# A nanobody against a Marinomonas DUF2383 protein

The target was a DUF2383 domain-containing protein from Marinomonas, and the sequence used may represent just one domain of it.

Target sequence: MTQSKATMPTYSEADARLMLDIFSISFDSSVANATLYARSTNTLEQHVFQRVATQYRALSDSLLSRLMSLPKDSGTMNVEAGYIAKAYLMALKSSNKHAPSRVMSVNRQSLKRIRKMLRRITDRAFVGWLSQYLAWIQLTLDHVQYQRNAMALEQLSSMG

The binder was a nanobody, a single antibody domain with three variable loops, CDR1 to CDR3.

Starting sequence: DVQLVESGGGLVQAGGSLGLSCAASGTVTSLAVMGWYRQAPGKQREMVATSLTERYSIYADSAKGRFTISRDNAKNTVYLQMNSLKPEDTAVYYCNYKSLVKQPGGNEYWGQGTQVTVSS

Co-folded model of the target and the binder:
């Protein structure tokens, strides 16, 4: 039987550095949101952070498979934190009252940073592929913000 | 072209430790994924530990907590420290090098392997 292995794509040096940074941010984001999901007792918060954790995990697993020709879920990652991981750690050290909003702020920051890196990548197939994940995550973050804004506007209207 | 030279294998008693190293030479880049795979008799080759960057590493469940991969980009060398060795860790250990950067000579390379034997 002929062994079939996926051809490992290769990239320019500049693209490869950016792609590894995007992987790092995606993985750190998935872990942080999963951590908040696990410790939250609020059902709405649990749903939000579980969904965001799942989305960033899907992204980081797909990046790992695409960049490294490794199967998804190929093992346990050991990680020294990057600067985005440090931002999540600080947000998670907040009280349970404040941590959800601070983690959401870091989620938006992470997505913004990934988009900035994506604009510098020249490999068009990678850009098209990654953009679908970013849109998927952005819709979730925007929905949470819309719900928060709608509740605030309803509160002001009832005071009226 | 990239050449990989593994060293550090041998015979050790259960509970003991071994350190493996793999030096890459030739057209090497720090933008490469380097790691260790192993193949025991009658089994498929399996990933043991992979260094994605100097800061991110992946471990097979069988290796986590006992093995540590590290990397020196200045020397283009990857190391595997194996502690608390068990007879089931007996295998030929192979270094793997996968370049993320486009190279004319090919992007994936394997070492010839080094035998690790853990006696009970």

The target site combined helical surfaces around Leu20 and Met68, a strand from Thr76 to Val79, and loops including Met8 to Tyr11. Residues are numbered sequentially along each chain, not by an antibody convention.

All structures and binding outcomes here came from computation, not experiment. Each variant was compared with its parent, the best design up to that point.

## CDR3 at the Tyr11 loop

The binder's Leu100, which made a backbone hydrogen bond with target Tyr11 and rested against Leu20, was changed to Phe. The variant scored below the starting design. No reliable binding arrangement emerged, so the idea that the rigid ring was too bulky remained an inference.

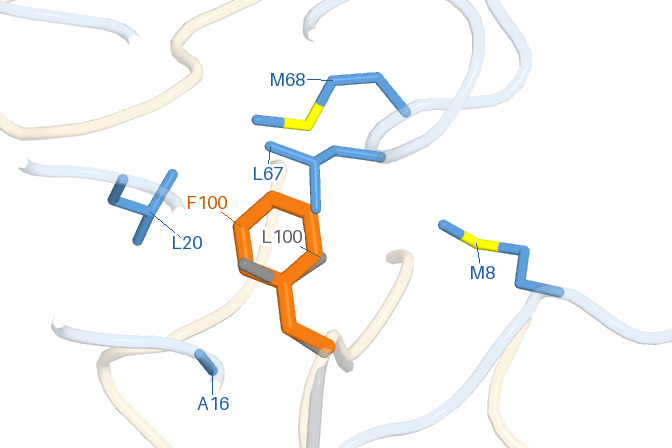
Leu100 to Phe near target Leu20, Leu67 and Met68, with the old side chain gray, the new one orange and target residues blue. In every panel, a dashed line is a polar contact in that particular model; the text goes by what most predictions agree on, which may be fewer bonds.

## CDR2 along the strand and helices

Binder Tyr59 was mutated to Thr. The tyrosine had paired its backbone with target Thr76 and leaned on Asn78. The predicted effect was strongly positive, and this variant became the parent. Threonine kept the backbone bond and formed a hydrogen bond to Asn78. A small polar residue that favors strand geometry probably suited this edge better than a large ring.

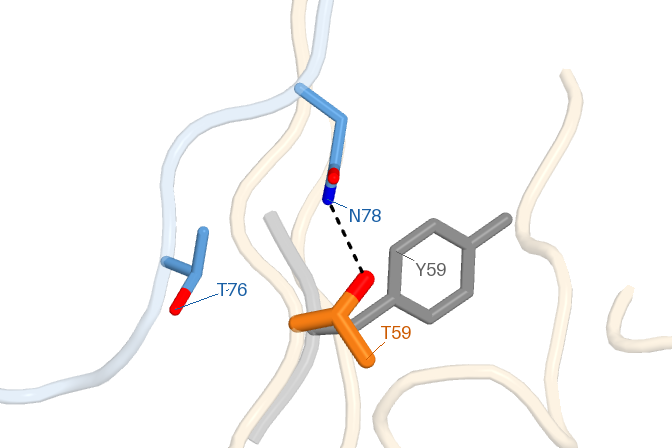
Tyr59 to Thr, with target Thr76 and Asn78.

Leu52 to Arg replaced a binder side chain nestled among target Leu20, Phe23, Leu64 and Met68. It scored below the parent. The arginine instead touched Leu70 and formed a salt bridge with Asp73, which apparently did not make up for leaving the hydrophobic patch.

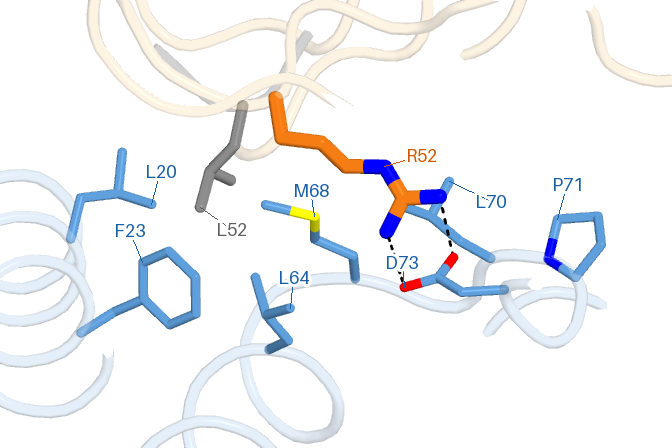
Leu52 to Arg, with target Leu20, Phe23, Leu64, Met68, Leu70 and Asp73.

Binder Ile58, lying against target Leu64, Met68, Gly75 and Met77, was changed to Asn. Here the predicted effect was strongly negative, and the complex could not be modelled with confidence. A polar amide would likely have shed water among these nonpolar neighbors without gaining enough hydrogen bonds in return.

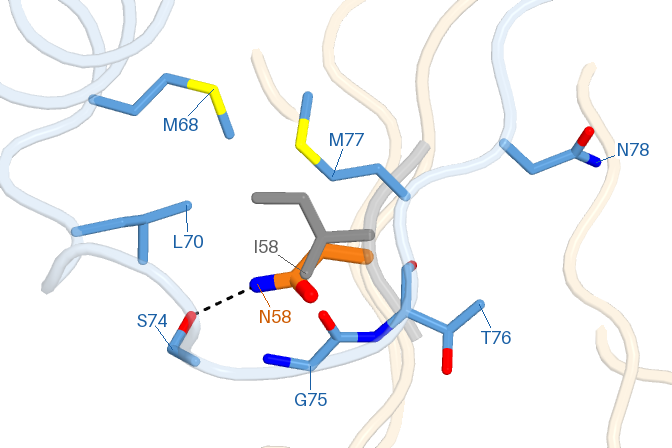
Ile58 to Asn, with target Met68, Gly75 and Met77.

## The rim of the interface, at Ser4 and Phe23

In CDR3, Gly106 only grazed target Ser4 and was mutated to Ile. The variant scored level with the parent and was not kept. Isoleucine found no consistent partner, suggesting that this position lay outside the working interface.

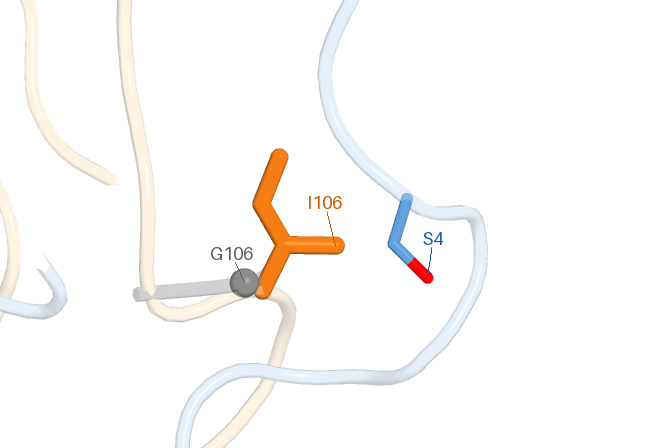
Gly106 to Ile, with target Ser4.

Tyr56 to Gln altered a CDR2 residue that covered target Phe23, Ser24, Phe27 and Val79 and hydrogen-bonded to Asp28. The variant scored far below the parent and gave no dependable placement of the nanobody. Glutamine can form hydrogen bonds too, so the likelier loss was the broad aromatic face against the target's nonpolar side chains.

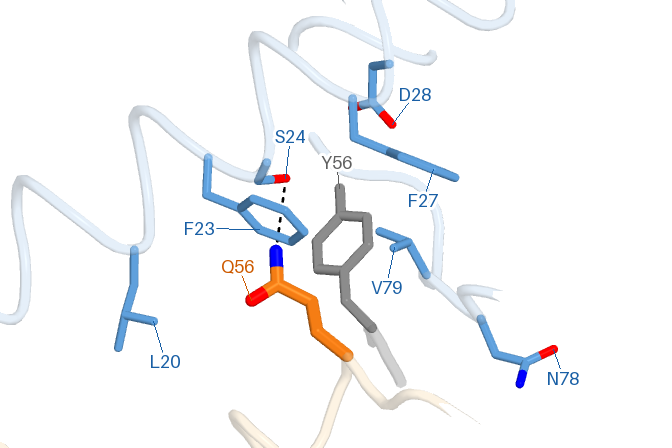
Tyr56 to Gln, with target Phe23, Ser24, Phe27, Asp28 and Val79.

## CDR3 between Met8 and Met68

The binder's Lys98, which touched target Met8, was changed to Arg. The predicted effect was positive, and Arg98 joined Thr59 in the parent. Arginine retained Met8, reached Met68, and hydrogen-bonded to the backbones of Leu67 and Met68. Both side chains carry a positive charge, so the gain probably came from the reach of the guanidinium group and its ability to donate to neighboring carbonyl oxygens.

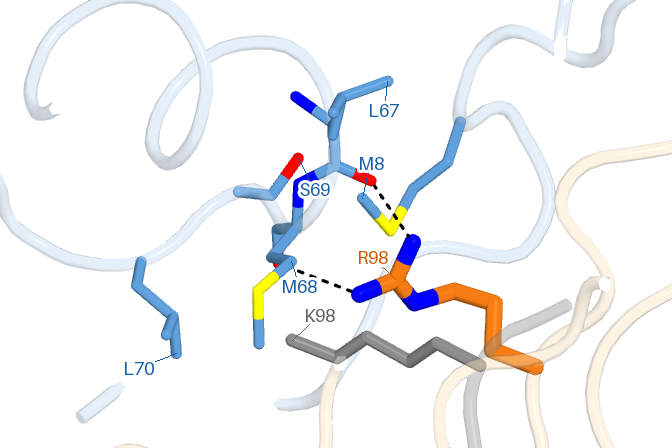
Lys98 to Arg, with target Met8, Leu67 and Met68.

Val101 to Ile lengthened a binder side chain resting on target Glu13. The predicted effect was neutral, and the parent stayed. Isoleucine met the same glutamate, with no new partner for its extra carbon.

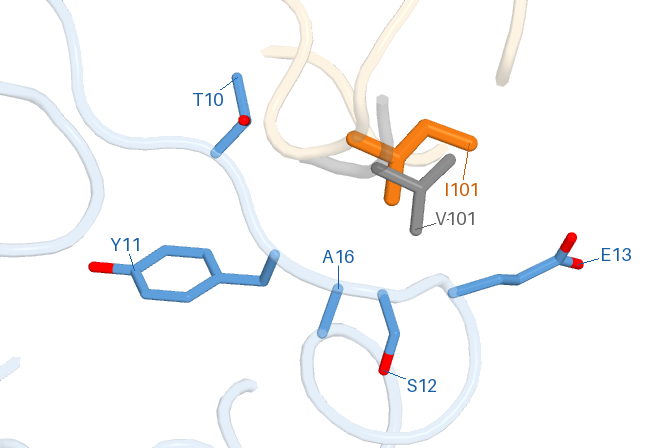
Val101 to Ile, with target Glu13 and nearby Tyr11 and Ala16.

Binder Leu100 was next shortened to Ala. In this parent it bonded to the backbone of target Tyr11 and contacted Leu20 and Leu67. The variant scored about the same and was not adopted. Alanine preserved the backbone bond and touched Tyr11 and Leu67, though no longer Leu20. This suggested that the main chain mattered more here than the full leucine side chain.

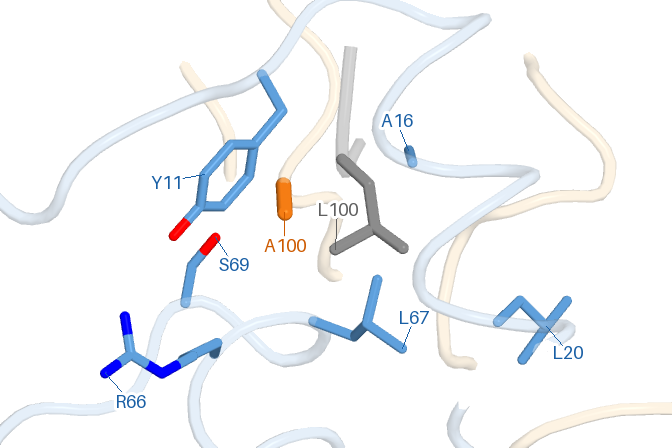
Leu100 to Ala, with target Tyr11, Leu20 and Leu67.

Arg98 to Gly removed the binder side chain that spanned target Met8 and Met68 and bonded to the Leu67 and Met68 backbones. The result scored far below the parent. Glycine made no lasting contact with the target, so the link between loop and helix was gone. Added backbone flexibility may also have hurt.

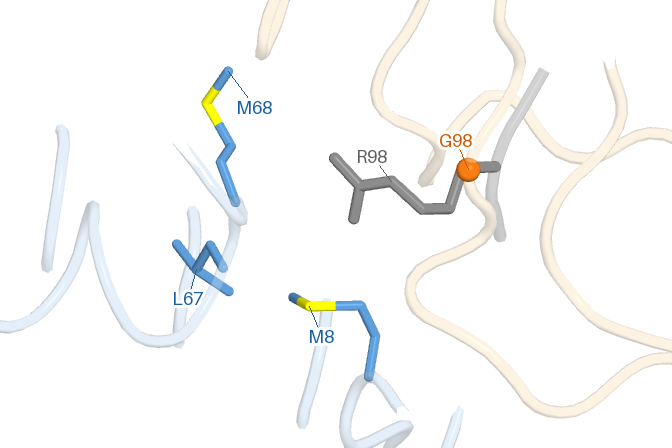
Arg98 to Gly, with target Met8, Leu67 and Met68.

The same Arg98, with its methionine contacts and bonds to the target backbone, was then changed to His. The predicted effect was negative. Histidine still touched Met8 but lost Leu67 and Met68, probably because it was too short to bridge the gap.

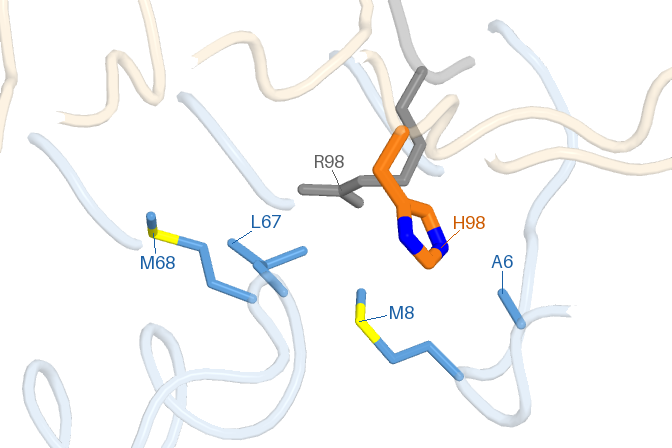
Arg98 to His, with target Met8, Leu67 and Met68.

Arg98 to Tyr put a larger ring into that space between target Met8 and Met68. This variant scored far below the parent. Tyrosine hydrogen-bonded to target Thr7 instead, the nanobody shifted, and binder Leu100 lost its backbone bond to Tyr11. A rigid ring apparently could not follow the path of arginine's flexible chain, and Arg98 was retained.

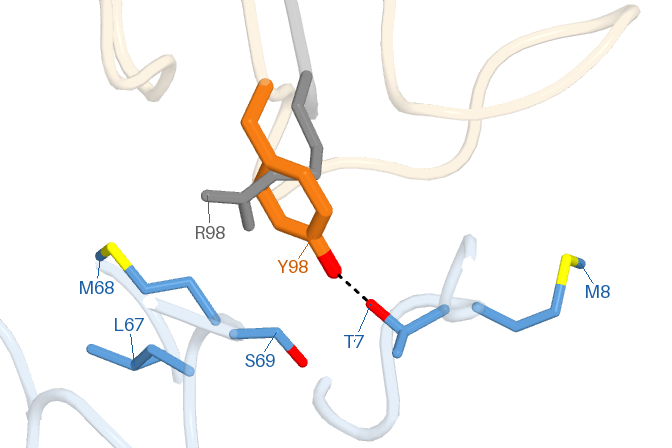
Arg98 to Tyr, with target Thr7, Met8, Leu67 and Met68.

## The strand edge and the surface around Leu67

Binder Ser57, whose backbone in this parent bonded to target Glu80, was mutated to Arg. The predicted effect was negligible, so serine stayed. Arginine paired its backbone with Asn78 and also packed against and hydrogen-bonded to that residue. Other CDR2 contacts rearranged, and gains and losses may have cancelled.

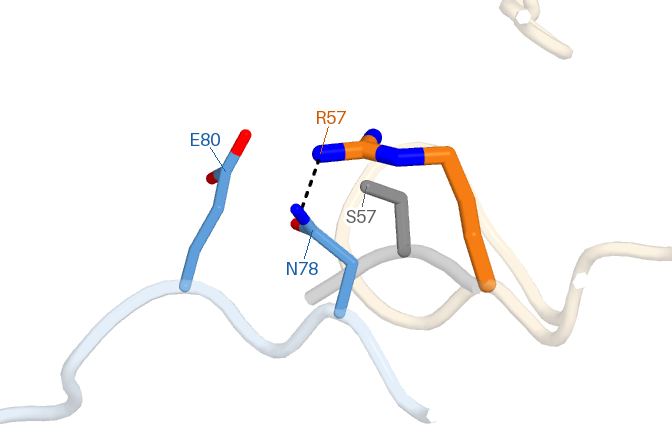
Ser57 to Arg, with target Asn78 and Glu80.

Ile58 to Val trimmed one carbon from a binder residue then touching target Leu64 and Met68. It scored above the parent and was carried forward. Valine kept Met68 and, in place of Leu64, contacted Leu70, Ser74 and Gly75, while binder Tyr56 gained Leu20. Unlike asparagine, valine preserved the nonpolar character, and its smaller size may have let CDR2 settle more comfortably.

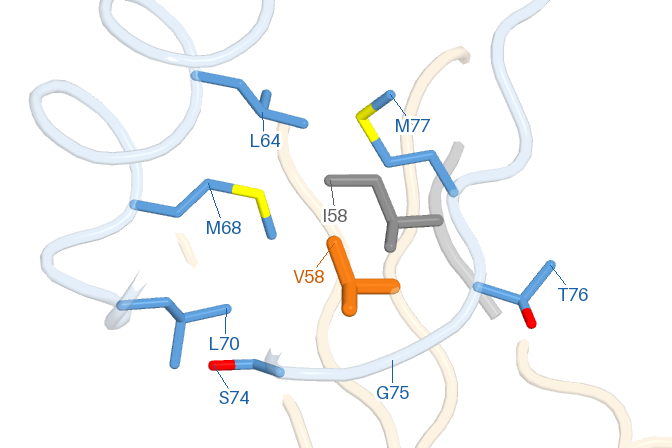
Ile58 to Val, with target Leu64, Met68, Leu70, Ser74 and Gly75.

Binder Leu100, still bonded to the backbone of target Tyr11 and lying against Leu67, was changed to Trp. The predicted effect was strongly negative. Tryptophan kept both interactions and added Met8 and Leu20, so its own contacts did not explain the result. However, binder Val58 lost Leu70 and Tyr56 lost Leu20, hinting that the ring disturbed the fit elsewhere. A size limit would account for the Phe, Ala and Trp results alike.

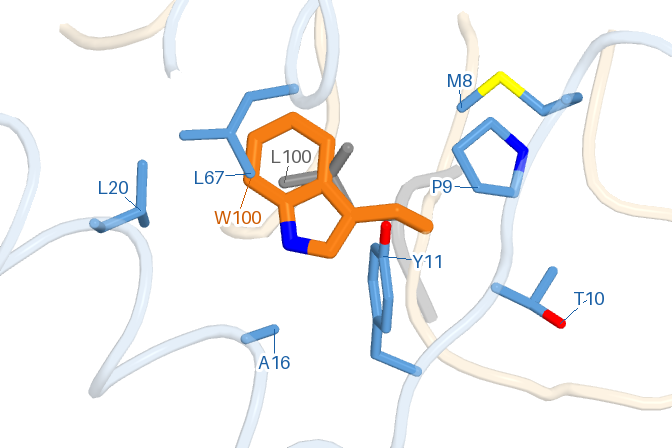
Leu100 to Trp, with target Met8, Tyr11, Leu20 and Leu67.

Ser51 to Val changed a binder residue that merely brushed target Met68. The variant scored on a par with the parent and was not kept. Valine remained just as marginal, so its greater hydrophobicity probably had little to act on.

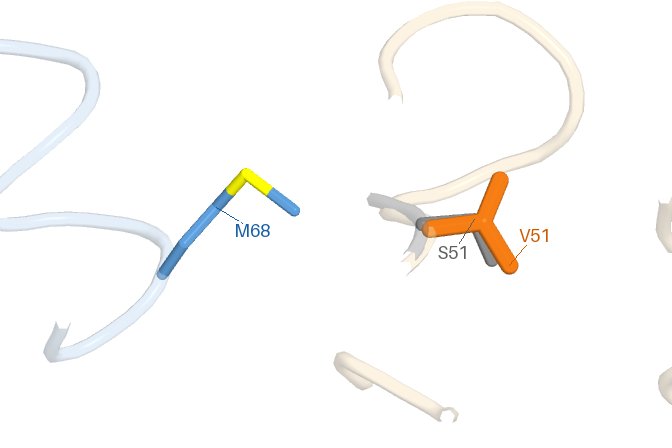
Ser51 to Val, with target Met68.

## What the target wants from a binder

The best design carried Tyr59 to Thr, Lys98 to Arg and Ile58 to Val. It scored far above the starting nanobody, with a confidently predicted interface.

Final sequence: DVQLVESGGGLVQAGGSLGLSCAASGTVTSLAVMGWYRQAPGKQREMVATSLTERYSVTADSAKGRFTISRDNAKNTVYLQMNSLKPEDTAVYYCNYRSLVKQPGGNEYWGQGTQVTVSS

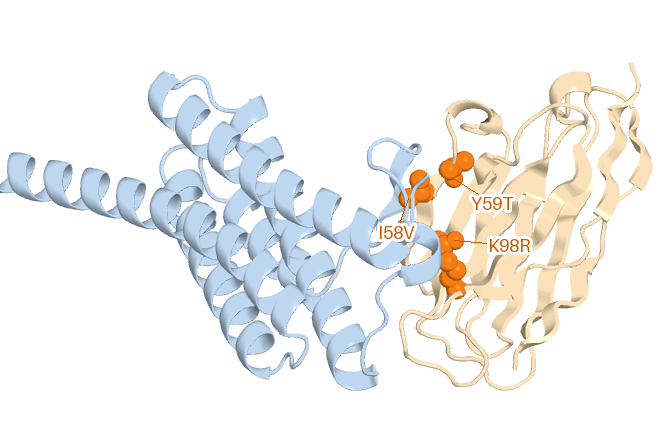
The final complex, with the target pale blue, the binder pale orange and the side chains that differ from the start as orange spheres.

The predictions favored a hydrophobic center held by backbone hydrogen bonds on either side. In CDR2, binder Leu52 covered target Leu20, Leu67 and Met68, aromatic Tyr56 met Leu20, Phe23 and Val79, and compact Val58 fitted beside Met68 and Leu70. The backbones of binder residues 55, 57 and 59 paired with target Glu80, Asn78 and Thr76, with small, polar threonine preferred over tyrosine at 59.

In CDR3, the predictions favored arginine at 98, long enough to touch target Met8 while bonding to the Met68 backbone. Position 100 bonded to the Tyr11 backbone and accepted a small or medium aliphatic side chain. The substitutions tried at 51, 57, 101 and 106 made little difference.

The computed results argued against a charge at binder position 52, polar amides at 56 or 58, glycine or rings at 98, and large aromatics at 100.